Student: The target is endoribonuclease YbeY from an Actinomycetes bacterium: MTIEVNNSSGQLVPSQEVTSLLTFAMSALKLNPECDLNVGFIDDDYMTELHIKWMDEPGSTDVLSFPMDMPEKPGEVVTLGDIMISPTFAAVQAKTAGHSSDHEIFILATHGLLHIIGYDHADPEEERIMFALQEKIVEEWKQAQ

The starting minibinder is: RLRERVLAVLEELRRQLEAKVGRPVRIRDIRLAFHDPLRGSRYYGTLAIEATALDAAGRPVSVVGRLPGLSAEERVAFAREVRRVEREQ

Folding the sequences together gives this model.
Amino acid sequence: MTIEVNNSSGQLVPSQEVTSLLTFAMSALKLNPECDLNVGFIDDDYMTELHIKWMDEPGSTDVLSFPMDMPEKPGEVVTLGDIMISPTFAAVQAKTAGHSSDHEIFILATHGLLHIIGYDHADPEEERIMFALQEKIVEEWKQAQ
Amino acid sequence: RLRERVLAVLEELRRQLEAKVGRPVRIRDIRLAFHDPLRGSRYYGTLAIEATALDAAGRPVSVVGRLPGLSAEERVAFAREVRRVEREQ
Repeated sequence: MTIEVNNSSGQLVPSQEVTSLLTFAMSALKLNPECDLNVGFIDDDYMTELHIKWMDEPGSTDVLSFPMDMPEKPGEVVTLGDIMISPTFAAVQAKTAGHSSDHEIFILATHGLLHIIGYDHADPEEERIMFALQEKIVEEWKQAQ
Repeated sequence: RLRERVLAVLEELRRQLEAKVGRPVRIRDIRLAFHDPLRGSRYYGTLAIEATALDAAGRPVSVVGRLPGLSAEERVAFAREVRRVEREQ
């Protein structure tokens, strides 16, 4: 059991689909399928607490990543870390972005994984590459369902 | 040079813990967080480091340090080096 999804948010979330997506994403990113990854769906109050504690910033956010180990060799089995997502915050972002809340959650989960393994969107070109990869992984996963 | 930066950050956190506990301490645990929201600031790149020590009664006391403006490569390299230093204890 390599991917665990826990939901304490009080919202309905696509937990089984997120597990399936991240399994697909790890394969697409050439990570060992035995790597461990945890996803937590949390309410906005708890996300606000985490956001203040860890980043010293007020209010909620969409995702926070808590890396543990980083693979140094191809195929290394590690515990990658935790990805915490606010589905309430995601629903607001999804409306603005013009797609479903579930789709936003799929993108956020993939986004958290990419950050843990070393992707970034610090400048426009890195953003273009990372966001294109996020969309590609989610779309390919959907087509393979 | 990366190792020297990591050691300096950890020593700063140890000093903050020492001040908070009121006696010399060792860092007993380190947790990390990345902050890079999908939507928002283009130039996020914060690595947060929580260092934990024990007070005289054996109770955990923690502080958090934050390194903004790191590239993803720098955050990962920093995190790896933190883990390497931690294992050398």

Tutor: Every structure and binding effect discussed here is computed, not measured.

Student: Does the binder swap R66H favour or disfavour binding?

Tutor: It is predicted to disfavour binding. On strand 3, arginine hydrogen-bonds to the backbone of target K53 and W54 and lies against W54, M55 and D56. The shorter histidine keeps only the W54 bond and the M55 contact.

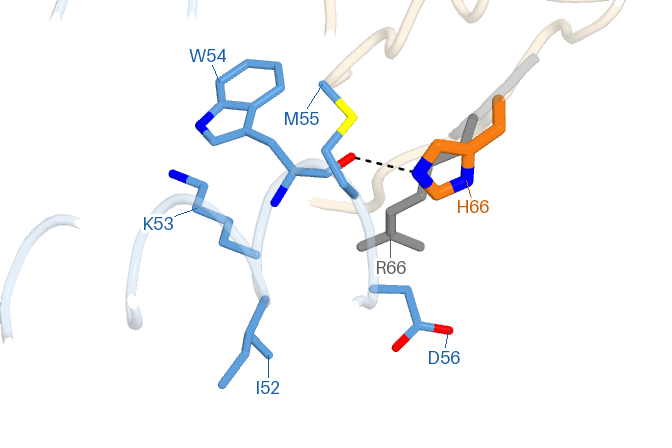
R66H, with the old side chain gray, the new one orange and target residues I52 to D56 blue. Dashes in these pictures mark polar contacts in a single prediction; the text counts only contacts that most of the models share.

Student: With A79W, does the binder hold onto the target any differently?

Tutor: Yes, its modelled hold loosens. This helix 2 alanine has no steady contact, while tryptophan reaches target P67 through M70. However, binder F34, D36 and A72 each lose a contact, suggesting that the bulky ring disturbs the fit elsewhere.

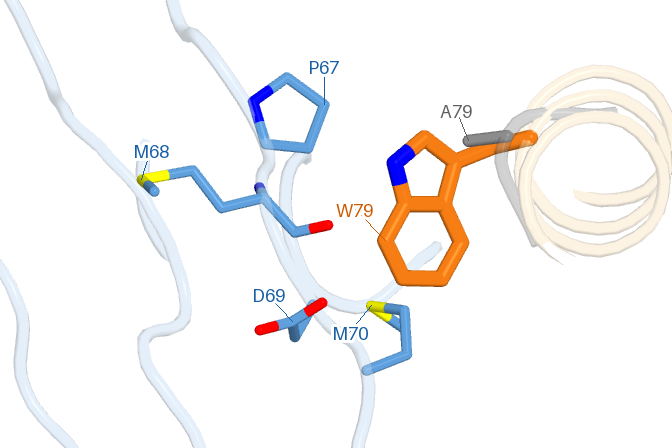
A79W beside target P67, M68, D69 and M70.

Student: Does E50N weaken the interaction?

Tutor: Yes, the predicted weakening is large. The strand 2 glutamate forms a salt bridge with target K53 and rests on W54. Asparagine is shorter and neutral, and no reliable binding arrangement emerges with it.

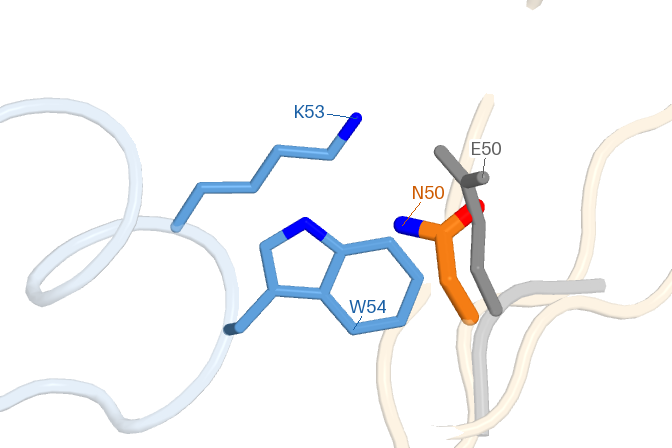
E50N laid onto the earlier design's pose, with target K53 and W54.

Student: Does R31H/L32K favour binding?

Tutor: It disfavours predicted binding. On strand 1, histidine only grazes target W54, which arginine packs against despite the like charge of nearby K53. Lysine keeps leucine's contact with target P67 and bonds to the M68 backbone, while binder R83 trades that backbone for a salt bridge with target D69. Neither swap can be blamed alone.

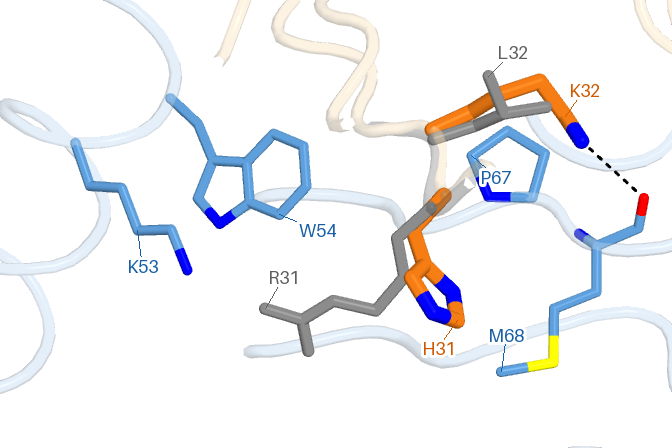
R31H/L32K with target K53, W54, P67 and M68.

Student: Does A33R change the binder's hold?

Tutor: Yes, it is expected to hold far less well. The strand 1 alanine sits against target W54 and F66. With arginine the complex cannot be modelled confidently, probably because a long, charged side chain has no room beside those rings.

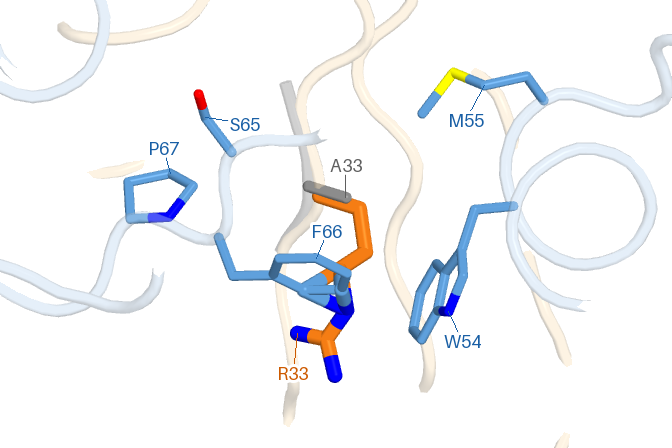
A33R with target W54, M55, S65, F66 and P67.

Student: Does L32M weaken the interaction?

Tutor: No, the computed interaction tightens, making this the best design so far. Leucine rests on target P67, whereas methionine lightly brushes W54, S65, F66 and P67. Binder V76 gains target I117, and binder D36 loses its bond to target H121. Methionine's flexibility may help the strand settle, but the contacts offer no clear explanation.

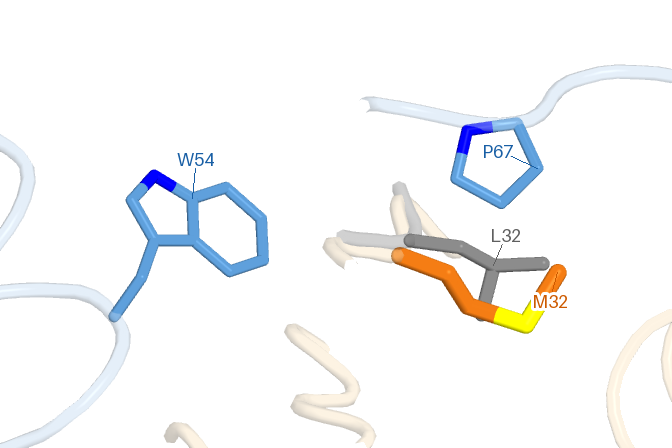
L32M near target W54 and P67.

Student: On top of L32M, does Y44M/G65E favour or disfavour binding?

Tutor: It favours predicted binding, and both swaps are kept. Neither loop position 44 nor strand 3 position 65 steadily touches the target, before or after. Binder H35 gains contact with target T61, but the cause of the improvement, and each swap's share, remain unclear.

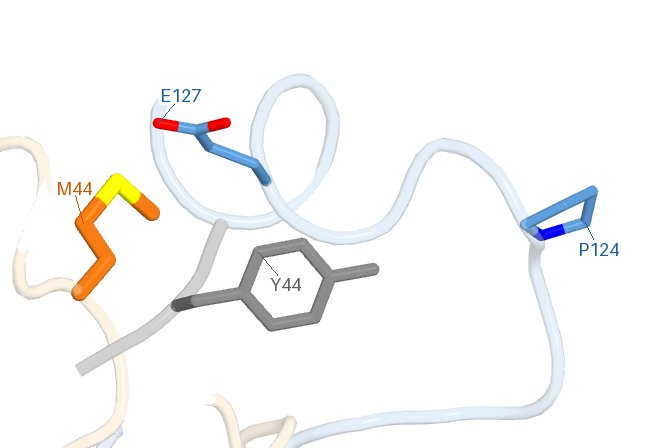
Y44M with target P124 and E127.

Student: If we add M32I/D36Y, does the binder hold on differently?

Tutor: Yes, its predicted hold is weaker than that of the best design so far. Isoleucine touches target P67, as methionine now does. In the loop, tyrosine keeps aspartate's backbone bond to target H111 and its packing on H115, but loses the hydrogen bond to H115. That loss may matter, though the swaps are not tested separately.

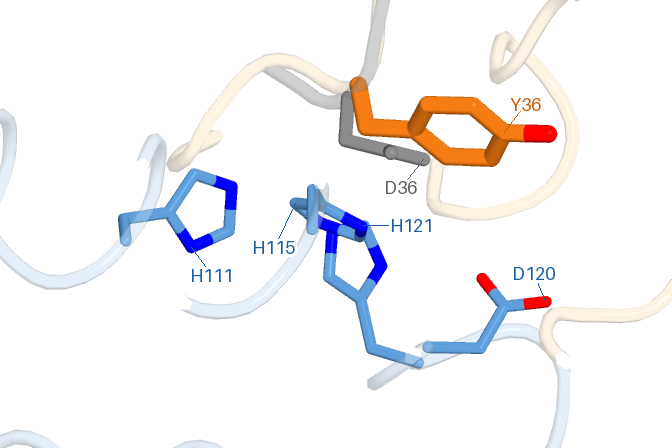
D36Y with target H111, H115, D120 and H121.

Student: Does A48L weaken the interaction?

Tutor: Yes, severely in the prediction, which finds no dependable placement for the binder. The strand 2 alanine lies against target W54 and M55. Leucine is also hydrophobic, so size is the likely problem.

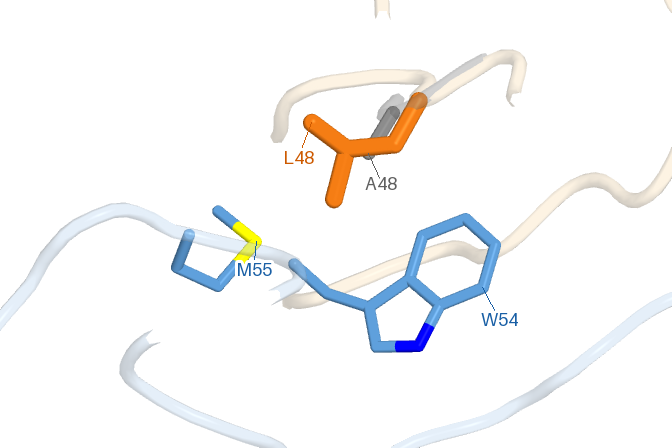
A48L beside target W54 and M55.

Student: Is R26E favourable or unfavourable for binding?

Tutor: It is computed to be favourable, and joins the best design so far. Neither residue at this loop position makes a lasting target contact. Reversing the charge might act at a distance or on the binder's own fold, but the contacts do not explain the gain.

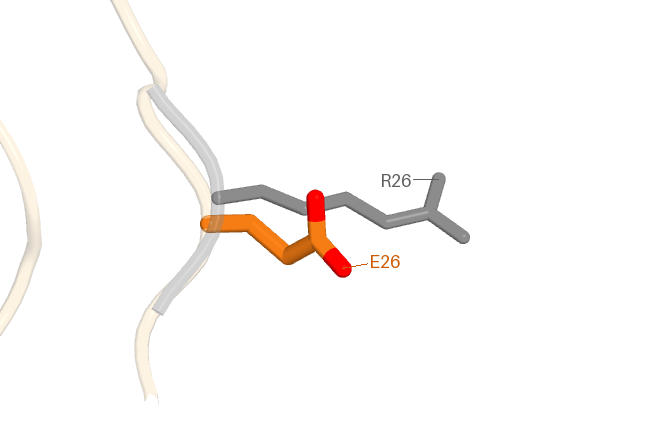
R26E, with no target residue close enough to draw.

Student: Does the binder hold on any differently with A48W?

Tutor: Yes, its modelled hold drops sharply. Alanine's fit against target W54 and M55 gives way to an uncertain arrangement. As with leucine, the space seems too small.

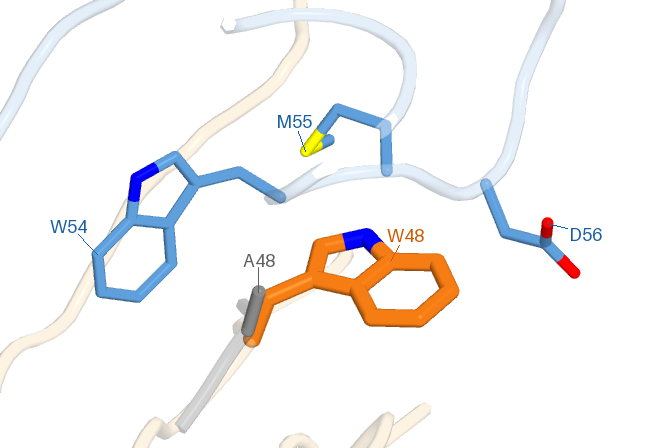
A48W with target W54, M55 and D56.

Student: Does R84K weaken the interaction?

Tutor: No, the predicted interaction is essentially unaffected, and arginine stays. On helix 2 it leans on target E72, which lysine only skims. Both are positive, so either the charge suffices or this contact matters little.

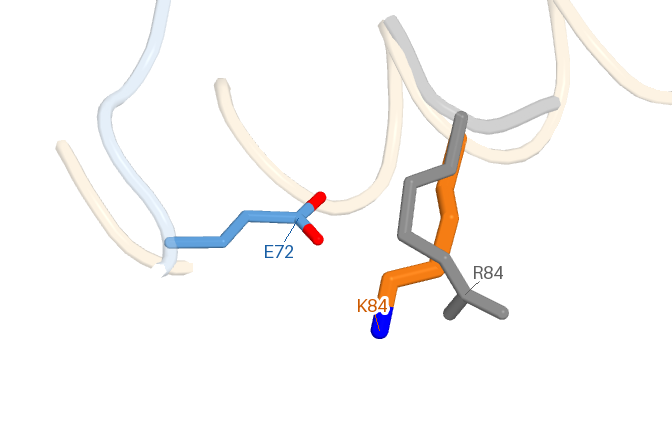
R84K near target E72.

Student: Does R66Y favour or disfavour binding?

Tutor: It strongly disfavours binding in the prediction. Tyrosine keeps arginine's packing on target W54, M55 and D56 and the bond to the K53 backbone, but loses the bond to W54. Contacts elsewhere shift both ways. Histidine also drops one of these bonds, so making both may be arginine's advantage, though that hardly explains why tyrosine costs so much.

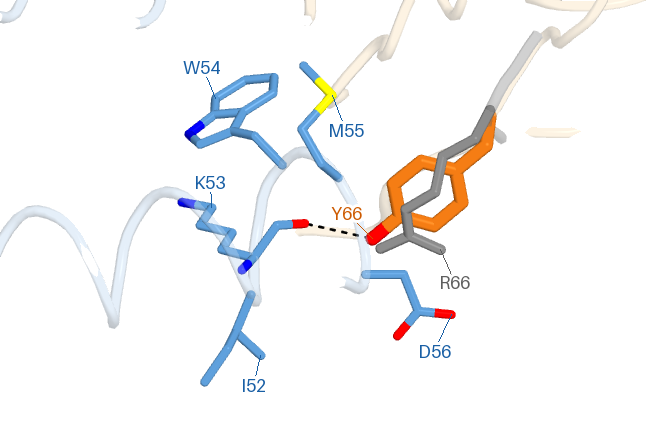
R66Y with target residues I52 to D56.

Student: With A79V, is the hold any different?

Tutor: Yes, the binder is expected to lose some hold. Alanine now touches target M70, and valine adds P67. Some polar contacts appear elsewhere, but binder H35 loses target T61 and L64. As with tryptophan, added bulk here seems to unsettle distant contacts.

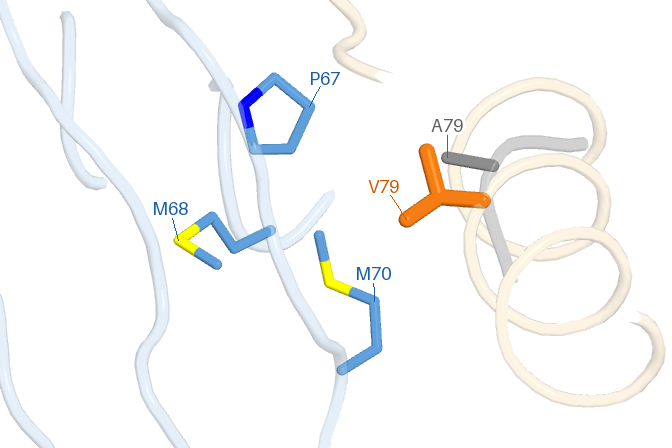
A79V beside target P67, M68 and M70.

Student: Does E50I weaken the interaction?

Tutor: Yes, the computed interaction is far weaker, with no trustworthy bound arrangement. Isoleucine could in principle pack on target W54, but cannot replace the salt bridge to K53. Together with asparagine, it suggests that the negative charge matters.

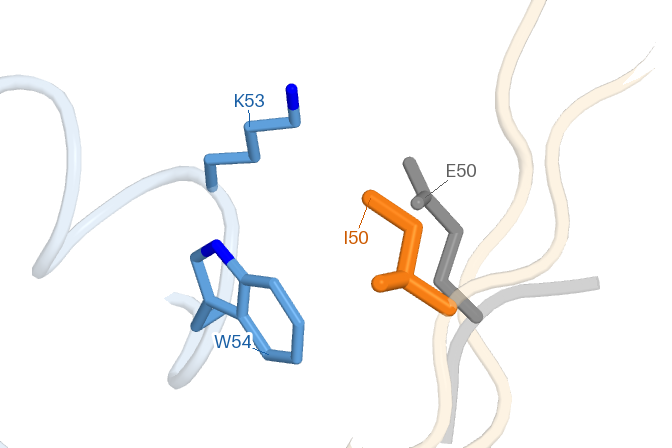
E50I with target K53 and W54.

Student: Does H35V/R39W favour binding?

Tutor: It is predicted to disfavour binding greatly. On strand 1, valine still touches target M55, T61 and L64, but loses histidine's H51 contact and T61 hydrogen bond. In the loop, tryptophan keeps target Q93 and adds A97, but replaces arginine's salt bridge to E104 with packing and a hydrogen bond. Binder helix 2 also loses contacts. Either swap, or both, could be responsible.

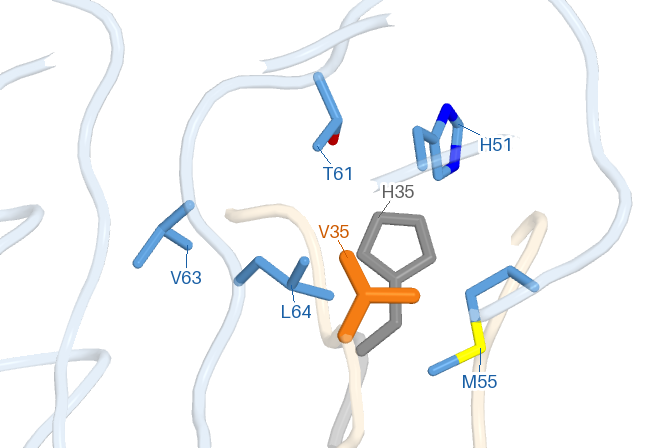
H35V with target H51, M55, T61, V63 and L64.

Student: Which design is best overall?

Tutor: The one carrying R26E/L32M/Y44M/G65E, which has a confidently modelled interface and is predicted to bind far better than the start: RLRERVLAVLEELRRQLEAKVGRPVEIRDIRMAFHDPLRGSRYMGTLAIEATALDAAGRPVSVVERLPGLSAEERVAFAREVRRVEREQ

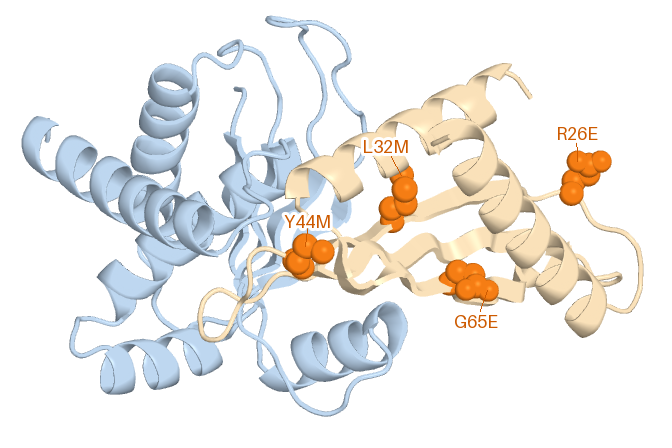
The final complex, with the target pale blue, the binder pale orange and the changed side chains as orange spheres.

Student: What does this target want from a binder?

Tutor: The predictions favour a close fit around target K53, W54 and M55. That means small side chains at binder A33 and A48, a negative E50 to pair with target K53, and binder R66 to reach the target backbone.

Binder F34 pairs backbone to backbone with target S65, and binder L38 nestles against target I107, L108 and F131, though neither is varied. Binder H35, D36 and R39 make polar contacts with target T61, H115 and E104, respectively. They look worth keeping, on the evidence of paired swaps only. On binder helix 2, position 79 does best as alanine, while position 84 tolerates lysine.

The predicted gains come from methionine at binder position 32 and from positions with no steady target contact. What the predictions discourage is bulk at binder positions 33, 48 or 79, a neutral residue at 50, and a ring in place of R66.